User: What is the target, and where does the binder sit on it? These are the starting sequences.

Target: MIRIAKTSDVKKLSDLCSQLGYEVEETDIKKRLQYILDNPDHGLFVYEDQKGLVGGWAHVFGKHLLEGIYAELGGIVVDSRHRRLGIGKSLIEHCEKWAIEKGYSELRVRSGGTREKAHLFYSQMGYENTKWQKVFNRLLK

Starting 78-residue minibinder: NNEESESPEDDFMLVLLEEMAEEFIEEVKEEMKNGDGDYELLIEYAEEYIEVLAEDDDASEEIFIALLKLLEELKRNQ

The predicted pose of the binder on its target:
């Protein structure tokens, strides 16, 4: 049911992104997936149902900063039509296992400040809200 | 678009949260049978679920009612 993503998943992942309103081209997803799969400090997992459809994915990676090292949940997406299968919980638990196996002692997730459902979900999964941060962005030429 | 109501993640987070709520309800019922729950904490969690789900028109009425009944039982046995 949960497995490591493969380069052949590009179309399935693209379709899921489109269903969720993300406009990402298949060629961009292919490049990003290739980079992730080629990097041993990144994990990308998919939920595949009994029909072979991808119902969700999660991305976890090691963050190596001068001030600290931890694993970070880079993203999670679940097809809302795959109800009552525990996909989100299962994907996060798989990322936690990956992080433990890689030697990380914590897994961090970042969630937008107005995302109350997500905040409750993570707190009920045992994640502690330790920070509030503003994000500043600049487009580079 | 208003940042509070728009994220694509909100479409599936309701499903995930309701799955967590169902598991929470079953776990609390089991703890109450064993007689050793931290009822103050369990009440707080039940209230959080109810508050967040009440704001979503698509939330399951069955889960919401089950949470209200659970909260009432927790307060009665506190």
């Amino acid at each position: 049911m949960i497995r490591i993503a493969k380069t052949s998943d590009v179309k399935k992942l693209s379709d899921l992104c489109s269903q969720l309103g993300y406009e990402v081209e298949e060629t961009d997803i292919k490049k990003r997936l290739q980079y992730i799969l080629d990097n041993p400090d990144h994990g990308l997992f998919v939920y595949e149902d009994q029909k072979g459809l991808v119902g969700g994915w999660a991305h976890v990676f090691g963050k190596h900063l001068l001030e600290g090292i931890y694993a970070e949940l880079g993203g999670i997406v679940v097809d809302s039509r795959h109800r009552r299968l525990g996909i989100g919980k299962s994907l996060i638990e798989h990322c936690e296992k990956w992080a433990i196996e890689k030697g990380y002692s914590e897994l961090r997730v970042r969630s937008g400040g107005t995302r109350e459902k997500a905040h409750l979900f993570y707190s009920q999964m045992g994640y502690e809200n330790t920070k509030w941060q503003k994000v500043f962005n600049r487009l580079l030429k | 678009n208003n940042e509070e109501s728009e994220s694509p993640e909100d479409d599936f987070m309701l499903v995930l949260l309701e799955e967590m709520a169902e598991e929470f309800i079953e776990e609390v019922k089991e703890e109450m049978k064993n007689g050793d729950g931290d009822y103050e904490l369990l009440i707080e969690y039940a209230e959080e679920y109810i508050e967040v789900l009440a704001e979503d028109d698509d939330a399951s009425e069955e889960i919401f009612i089950a949470l209200l009944k659970l909260l009432e039982e927790l307060k009665r046995n506190q």

Reply: The target is a GNAT family acetyltransferase from Sporolactobacillus laevolacticus. Its site has a hydrophobic centre, including V77, V78, L120 and F121, bordered by charged residues such as R84, R115 and K117. The binder lays its first helix across this patch, with its second helix alongside. All structures and binding effects here are predicted from modelled interfaces, not measured.

User: Does the first trial, E19N/E48H, improve binding?

Reply: No, a regression is predicted. In the baseline, the best design so far, binder E19 hydrogen-bonds to the backbone of target R84, L85 and G86, while binder E48 rests on target L120. The variant has no reliable pose, so its contacts cannot explain the loss.

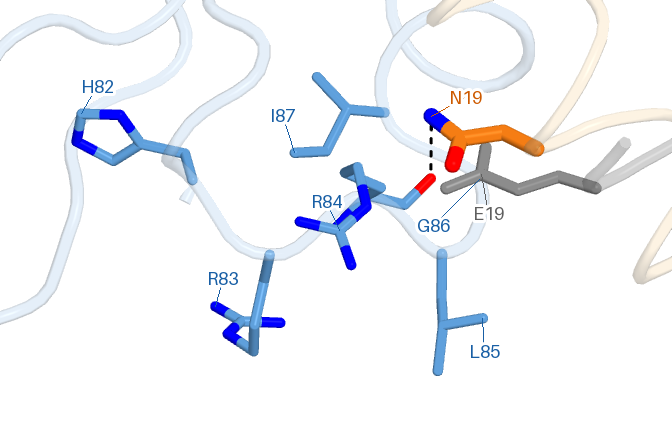
E19N beside target residues H82 to I87, with the old side chain gray, the new one orange and target residues blue. Dashes in these pictures mark polar contacts in a single prediction; the description keeps to bonds found in a majority of the models.

User: Could you say whether E3A/L17F is favourable?

Reply: It is predicted to be unfavourable. Binder E3 makes no lasting contact, whereas L17 nestles against target K117, L120 and F121. A bulky ring might fit poorly there, but the variant cannot be placed with confidence, and neither substitution is isolated.

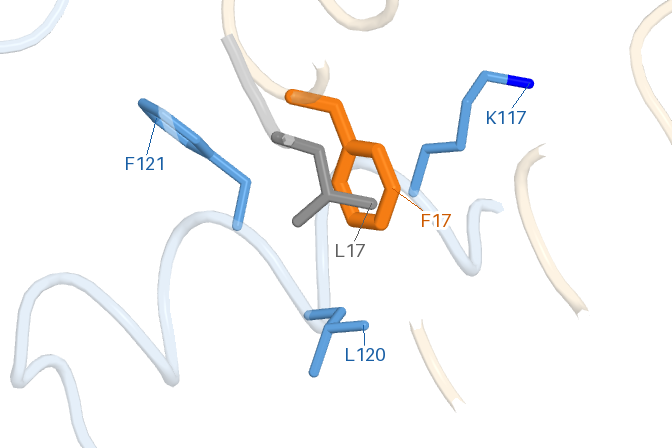
L17F with target K117, L120 and F121.

User: Should L14Y/L16I be avoided?

Reply: Yes, predicted binding drops. Binder L14 lies against target K117, and binder L16 against target V78, G88 and F121. Tyrosine adds bulk and isoleucine branches nearer the backbone. Either could disturb the fit, though no dependable pose shows how.

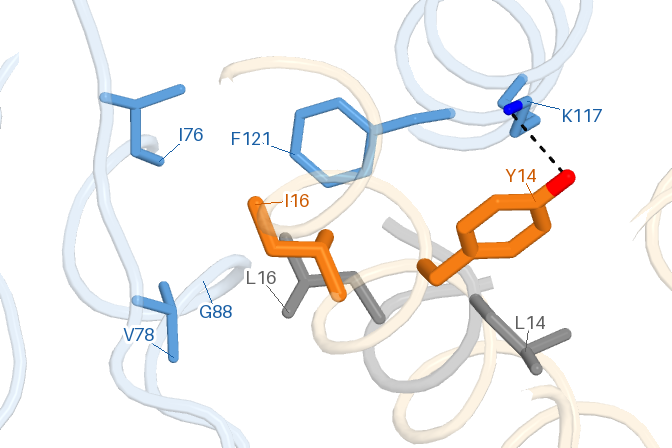
L14Y/L16I with target I76, V78, G88, K117 and F121.

User: Does E19D represent an improvement?

Reply: No, predicted binding is neither better nor worse, so E19 stays. Aspartate loses the hydrogen bond to target L85 but keeps those to the R84 and G86 backbone, and touches R83. A shorter carboxylate apparently serves this loop about as well.

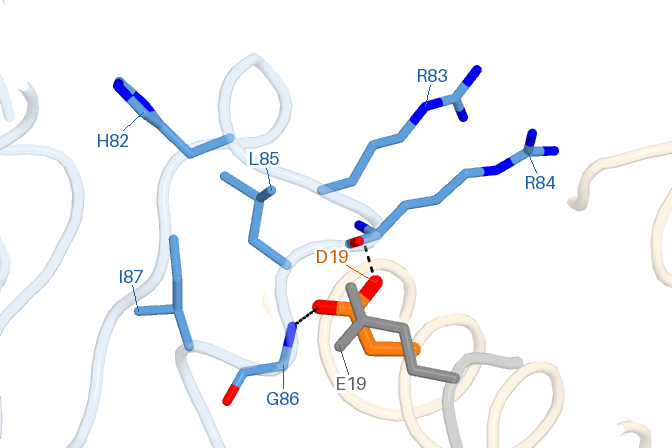
E19D beside target residues H82 to I87.

User: Is M13F a favourable change?

Reply: It is computed to be neutral and is not kept. Like methionine, the ring contacts target K117, A118 and F121, and it also reaches Y122. There seems to be room for a larger hydrophobic group, but little reward.

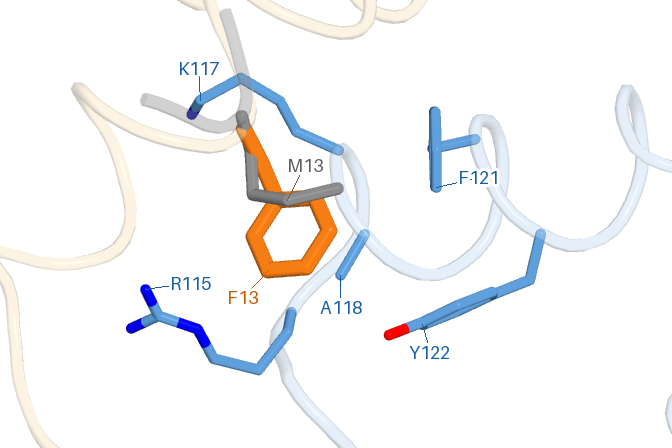
M13F with target K117, A118, F121 and Y122.

User: Should E9M/E19Q be avoided?

Reply: Yes, binding is expected to drop. Binder E9 forms a salt bridge with target R115, and binder E19 holds the target's R84 loop. Removing both charges near this basic rim may be costly, but the variant's placement is too uncertain to tell.

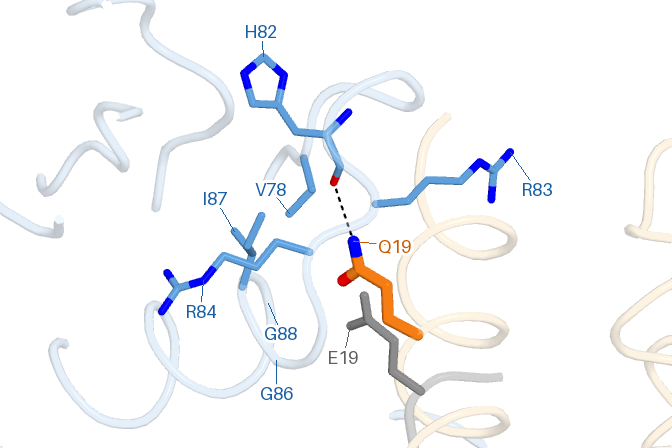
E19Q with target residues including R83, R84 and G86.

User: Does F12Y/L17F improve on the baseline?

Reply: No, it is a predicted regression. Binder F12 sits on target V77 and V78, and binder L17 on target K117, L120 and F121. Both side chains grow, so crowding is plausible, although no trustworthy pose confirms it.

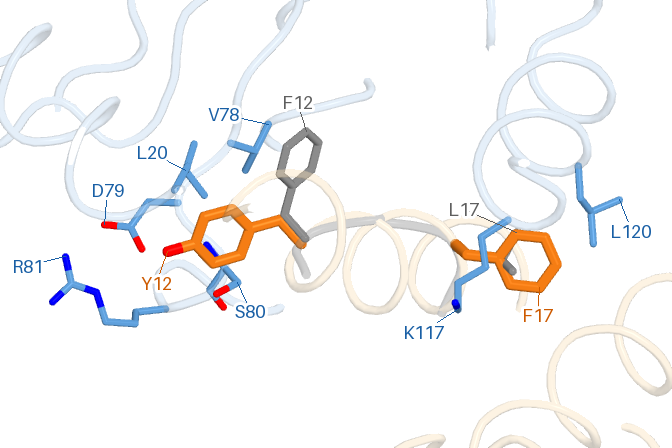
F12Y/L17F laid onto the earlier design's pose, with target residues including L20, V78, K117 and L120.

User: Would F12M be favourable?

Reply: Yes, the predicted gain is large, and this becomes the baseline. Methionine keeps the ring's contacts with target V77 and V78 and adds target L20, which binder E9 now touches too. A flexible chain probably follows this hydrophobic surface better than a rigid ring.

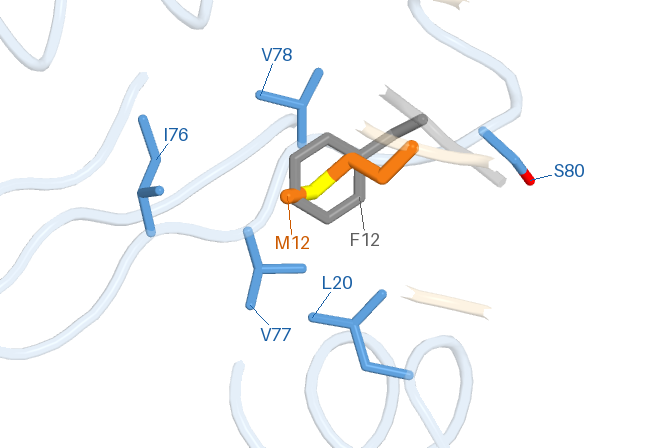
F12M with target L20, V77 and V78.

User: Should Y49N be avoided?

Reply: Yes, modelled binding drops. Binder Y49, on the second helix, lies against target L120 and Q124 and hydrogen-bonds to the latter. Asparagine only grazes them, suggesting it is too short to span the gap.

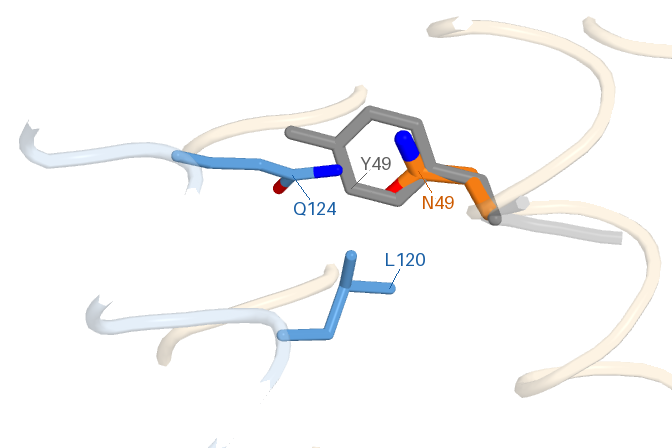
Y49N with target L120 and Q124.

User: Is E22F an improvement?

Reply: No, it is a computed regression. Binder E22 forms a salt bridge with target R84, whereas phenylalanine simply leans on it. Binder E62 picks up a bridge to that arginine, apparently without making up the difference.

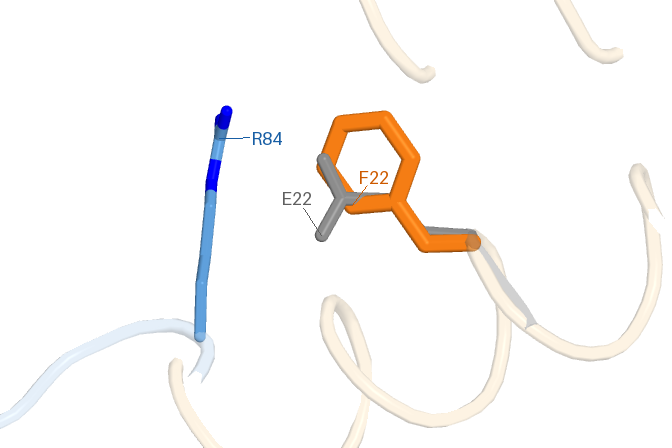
E22F with target R84.

User: Could you say whether M20L is favourable?

Reply: Yes, it is predicted to be favourable and is carried forward. Leucine retains methionine's contacts with target F121 and M125 while giving up Q124. The contacts alone do not explain the gain, though a compact, helix-friendly side chain may suit this hydrophobic spot.

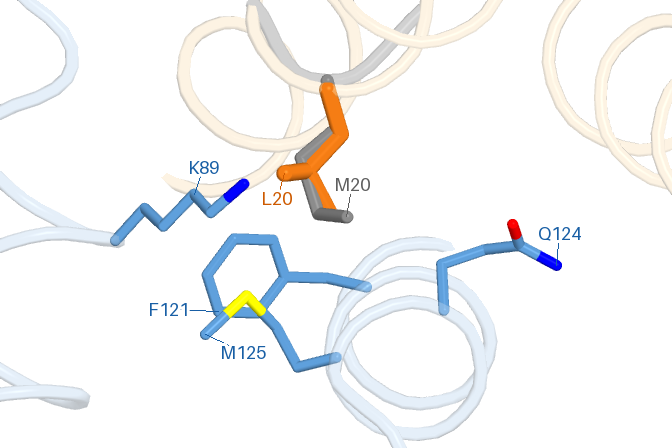
M20L with target K89, F121, Q124 and M125.

User: Is Y49D one to avoid?

Reply: Yes, predicted binding drops sharply. Aspartate still hydrogen-bonds to target Q124, but the ring's packing against L120 and Q124 disappears, and binder Y45 loses its contact with Q124 too. The hydrogen bond alone seems insufficient.

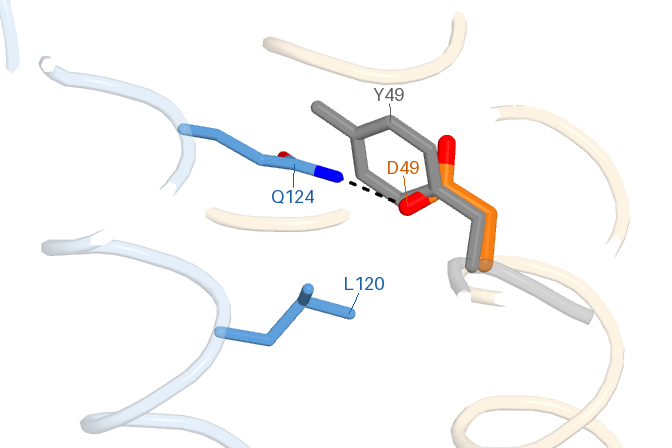
Y49D with target L120 and Q124.

User: Does D10E improve binding?

Reply: No, predicted binding is about the same, so D10 stays. In the current baseline it pairs with target K117, and the longer glutamate bridges to both K117 and R115. An extra salt bridge may be worth little where water competes for the charges.

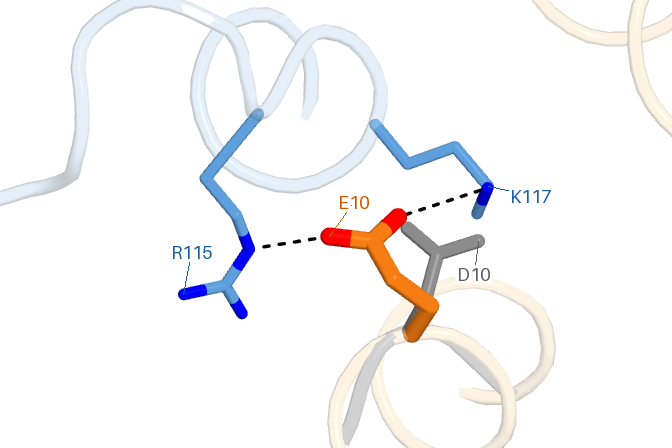
D10E with target R115 and K117.

User: Is E19A/Y49F favourable?

Reply: No, it is predicted to be strongly unfavourable. Alanine still touches target R84 but loses the hydrogen bond to its backbone. Phenylalanine still covers target L120 and Q124 but lacks the hydroxyl that bonds to Q124. Binder L16 also parts from target G88. Any of these losses could matter, and new salt bridges to target R83 and R84 do not rescue the pair.

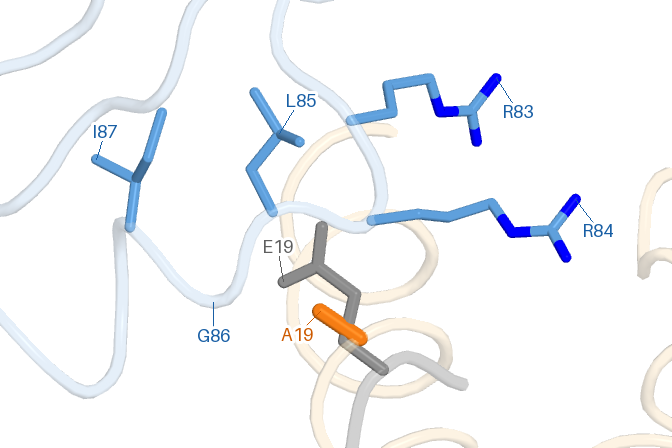
E19A beside target residues R83 to I87.

User: Should E9F/E55K be avoided?

Reply: No, it boosts predicted binding, and both substitutions join the baseline. Phenylalanine lies against target R115, giving up glutamate's salt bridge there and its contacts with target L20 and Y22. At binder position 55, lysine turns a like-charge encounter with target E116 into a salt bridge. Relieving that repulsion is a plausible cause, but the trial cannot divide the credit.

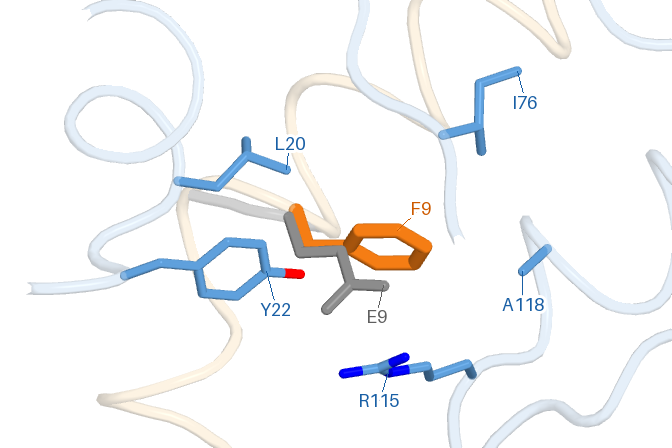
E9F with target L20, Y22 and R115.

User: Does E6G/E22L represent an improvement?

Reply: No, modelled binding is neither better nor worse, and the baseline stands. Glycine gives up a salt bridge to target R115, while leucine trades one with target R84 for packing. The bridge from binder position 22 thus looks dispensable here, so its loss may not fully explain E22F.

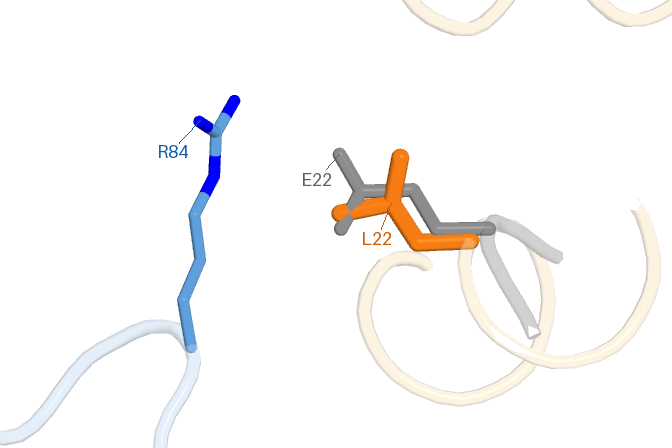
E22L with target R84.

User: Would F9Y/L17F be a favourable change?

Reply: No, the predicted loss is large. Tyrosine stays on target R115 and adds A118. At binder position 17, phenylalanine keeps target L120 but leaves K117 and F121 for Q124, and binder Y45 and E48 lose packing contacts. Every pair containing L17F fares worse, which casts suspicion on it, although it is never tried alone.

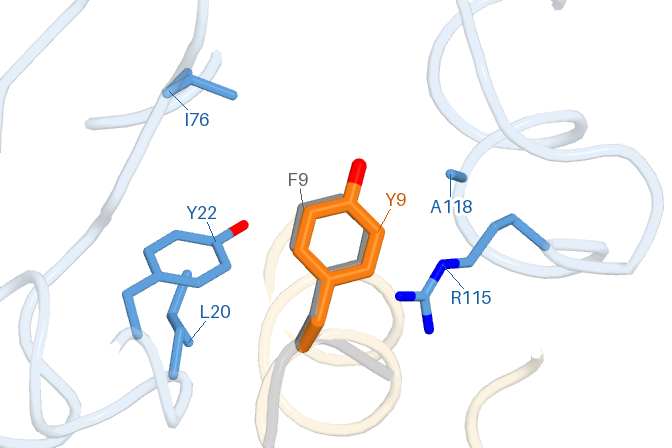
F9Y with target residues including R115 and A118.

User: Should S7D/Y45R be avoided?

Reply: No, it raises predicted binding, and both are kept. Binder S7 has no stable partner, whereas aspartate forms a salt bridge with target R115. Arginine preserves tyrosine's packing against target Q124 and adds a hydrogen bond. Either new polar contact, or both, could account for the gain.

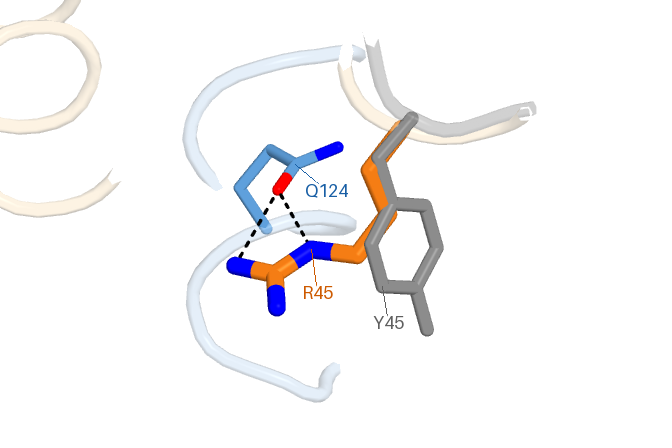
Y45R with target Q124.

User: Which design is best overall?

Reply: It carries S7D/E9F/F12M/M20L/Y45R/E55K. Its interface is modelled with confidence, and it is predicted to bind far better than the starting design.

Final sequence: NNEESEDPFDDMMLVLLEELAEEFIEEVKEEMKNGDGDYELLIERAEEYIEVLAKDDDASEEIFIALLKLLEELKRNQ

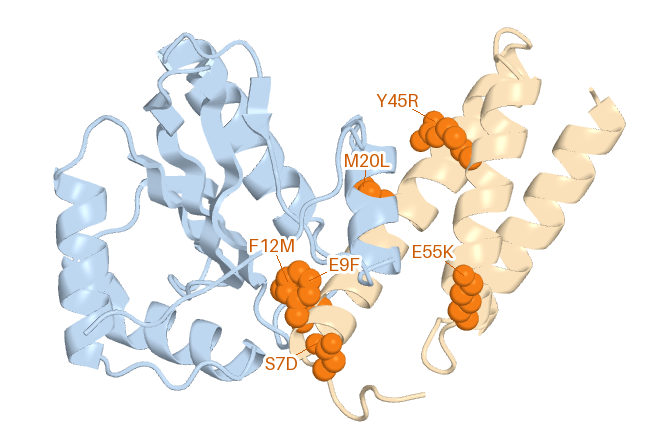
The final complex, with the target pale blue, the binder pale orange and side chains that differ from the start as orange spheres.

User: What does this target want from a binder?

Reply: The predictions favour a first helix with a face of methionines and leucines. Binder M12 covers target L20, V77 and V78, while binder M13, L16, L17 and L20 gather around target F121. Methionine at binder position 12 and leucine at 20 are the gains shown individually. On the second helix, position 49 does best as tyrosine, supplying both a ring and a hydrogen bond.

Around that centre, they favour complementary charges: binder D7, D10, E22, E23 and D56 face the target's basic rim, and binder K55 meets target E116. Binder F9 rests on target R115, and binder R45 bonds to target Q124, though the support for D7, F9, R45 and K55 comes only from paired substitutions.

They argue against short polar residues at binder position 49 and phenylalanine at 22. More tentatively, since these appear only in pairs, they also disfavour phenylalanine at 17 and removing the carboxylate at 19.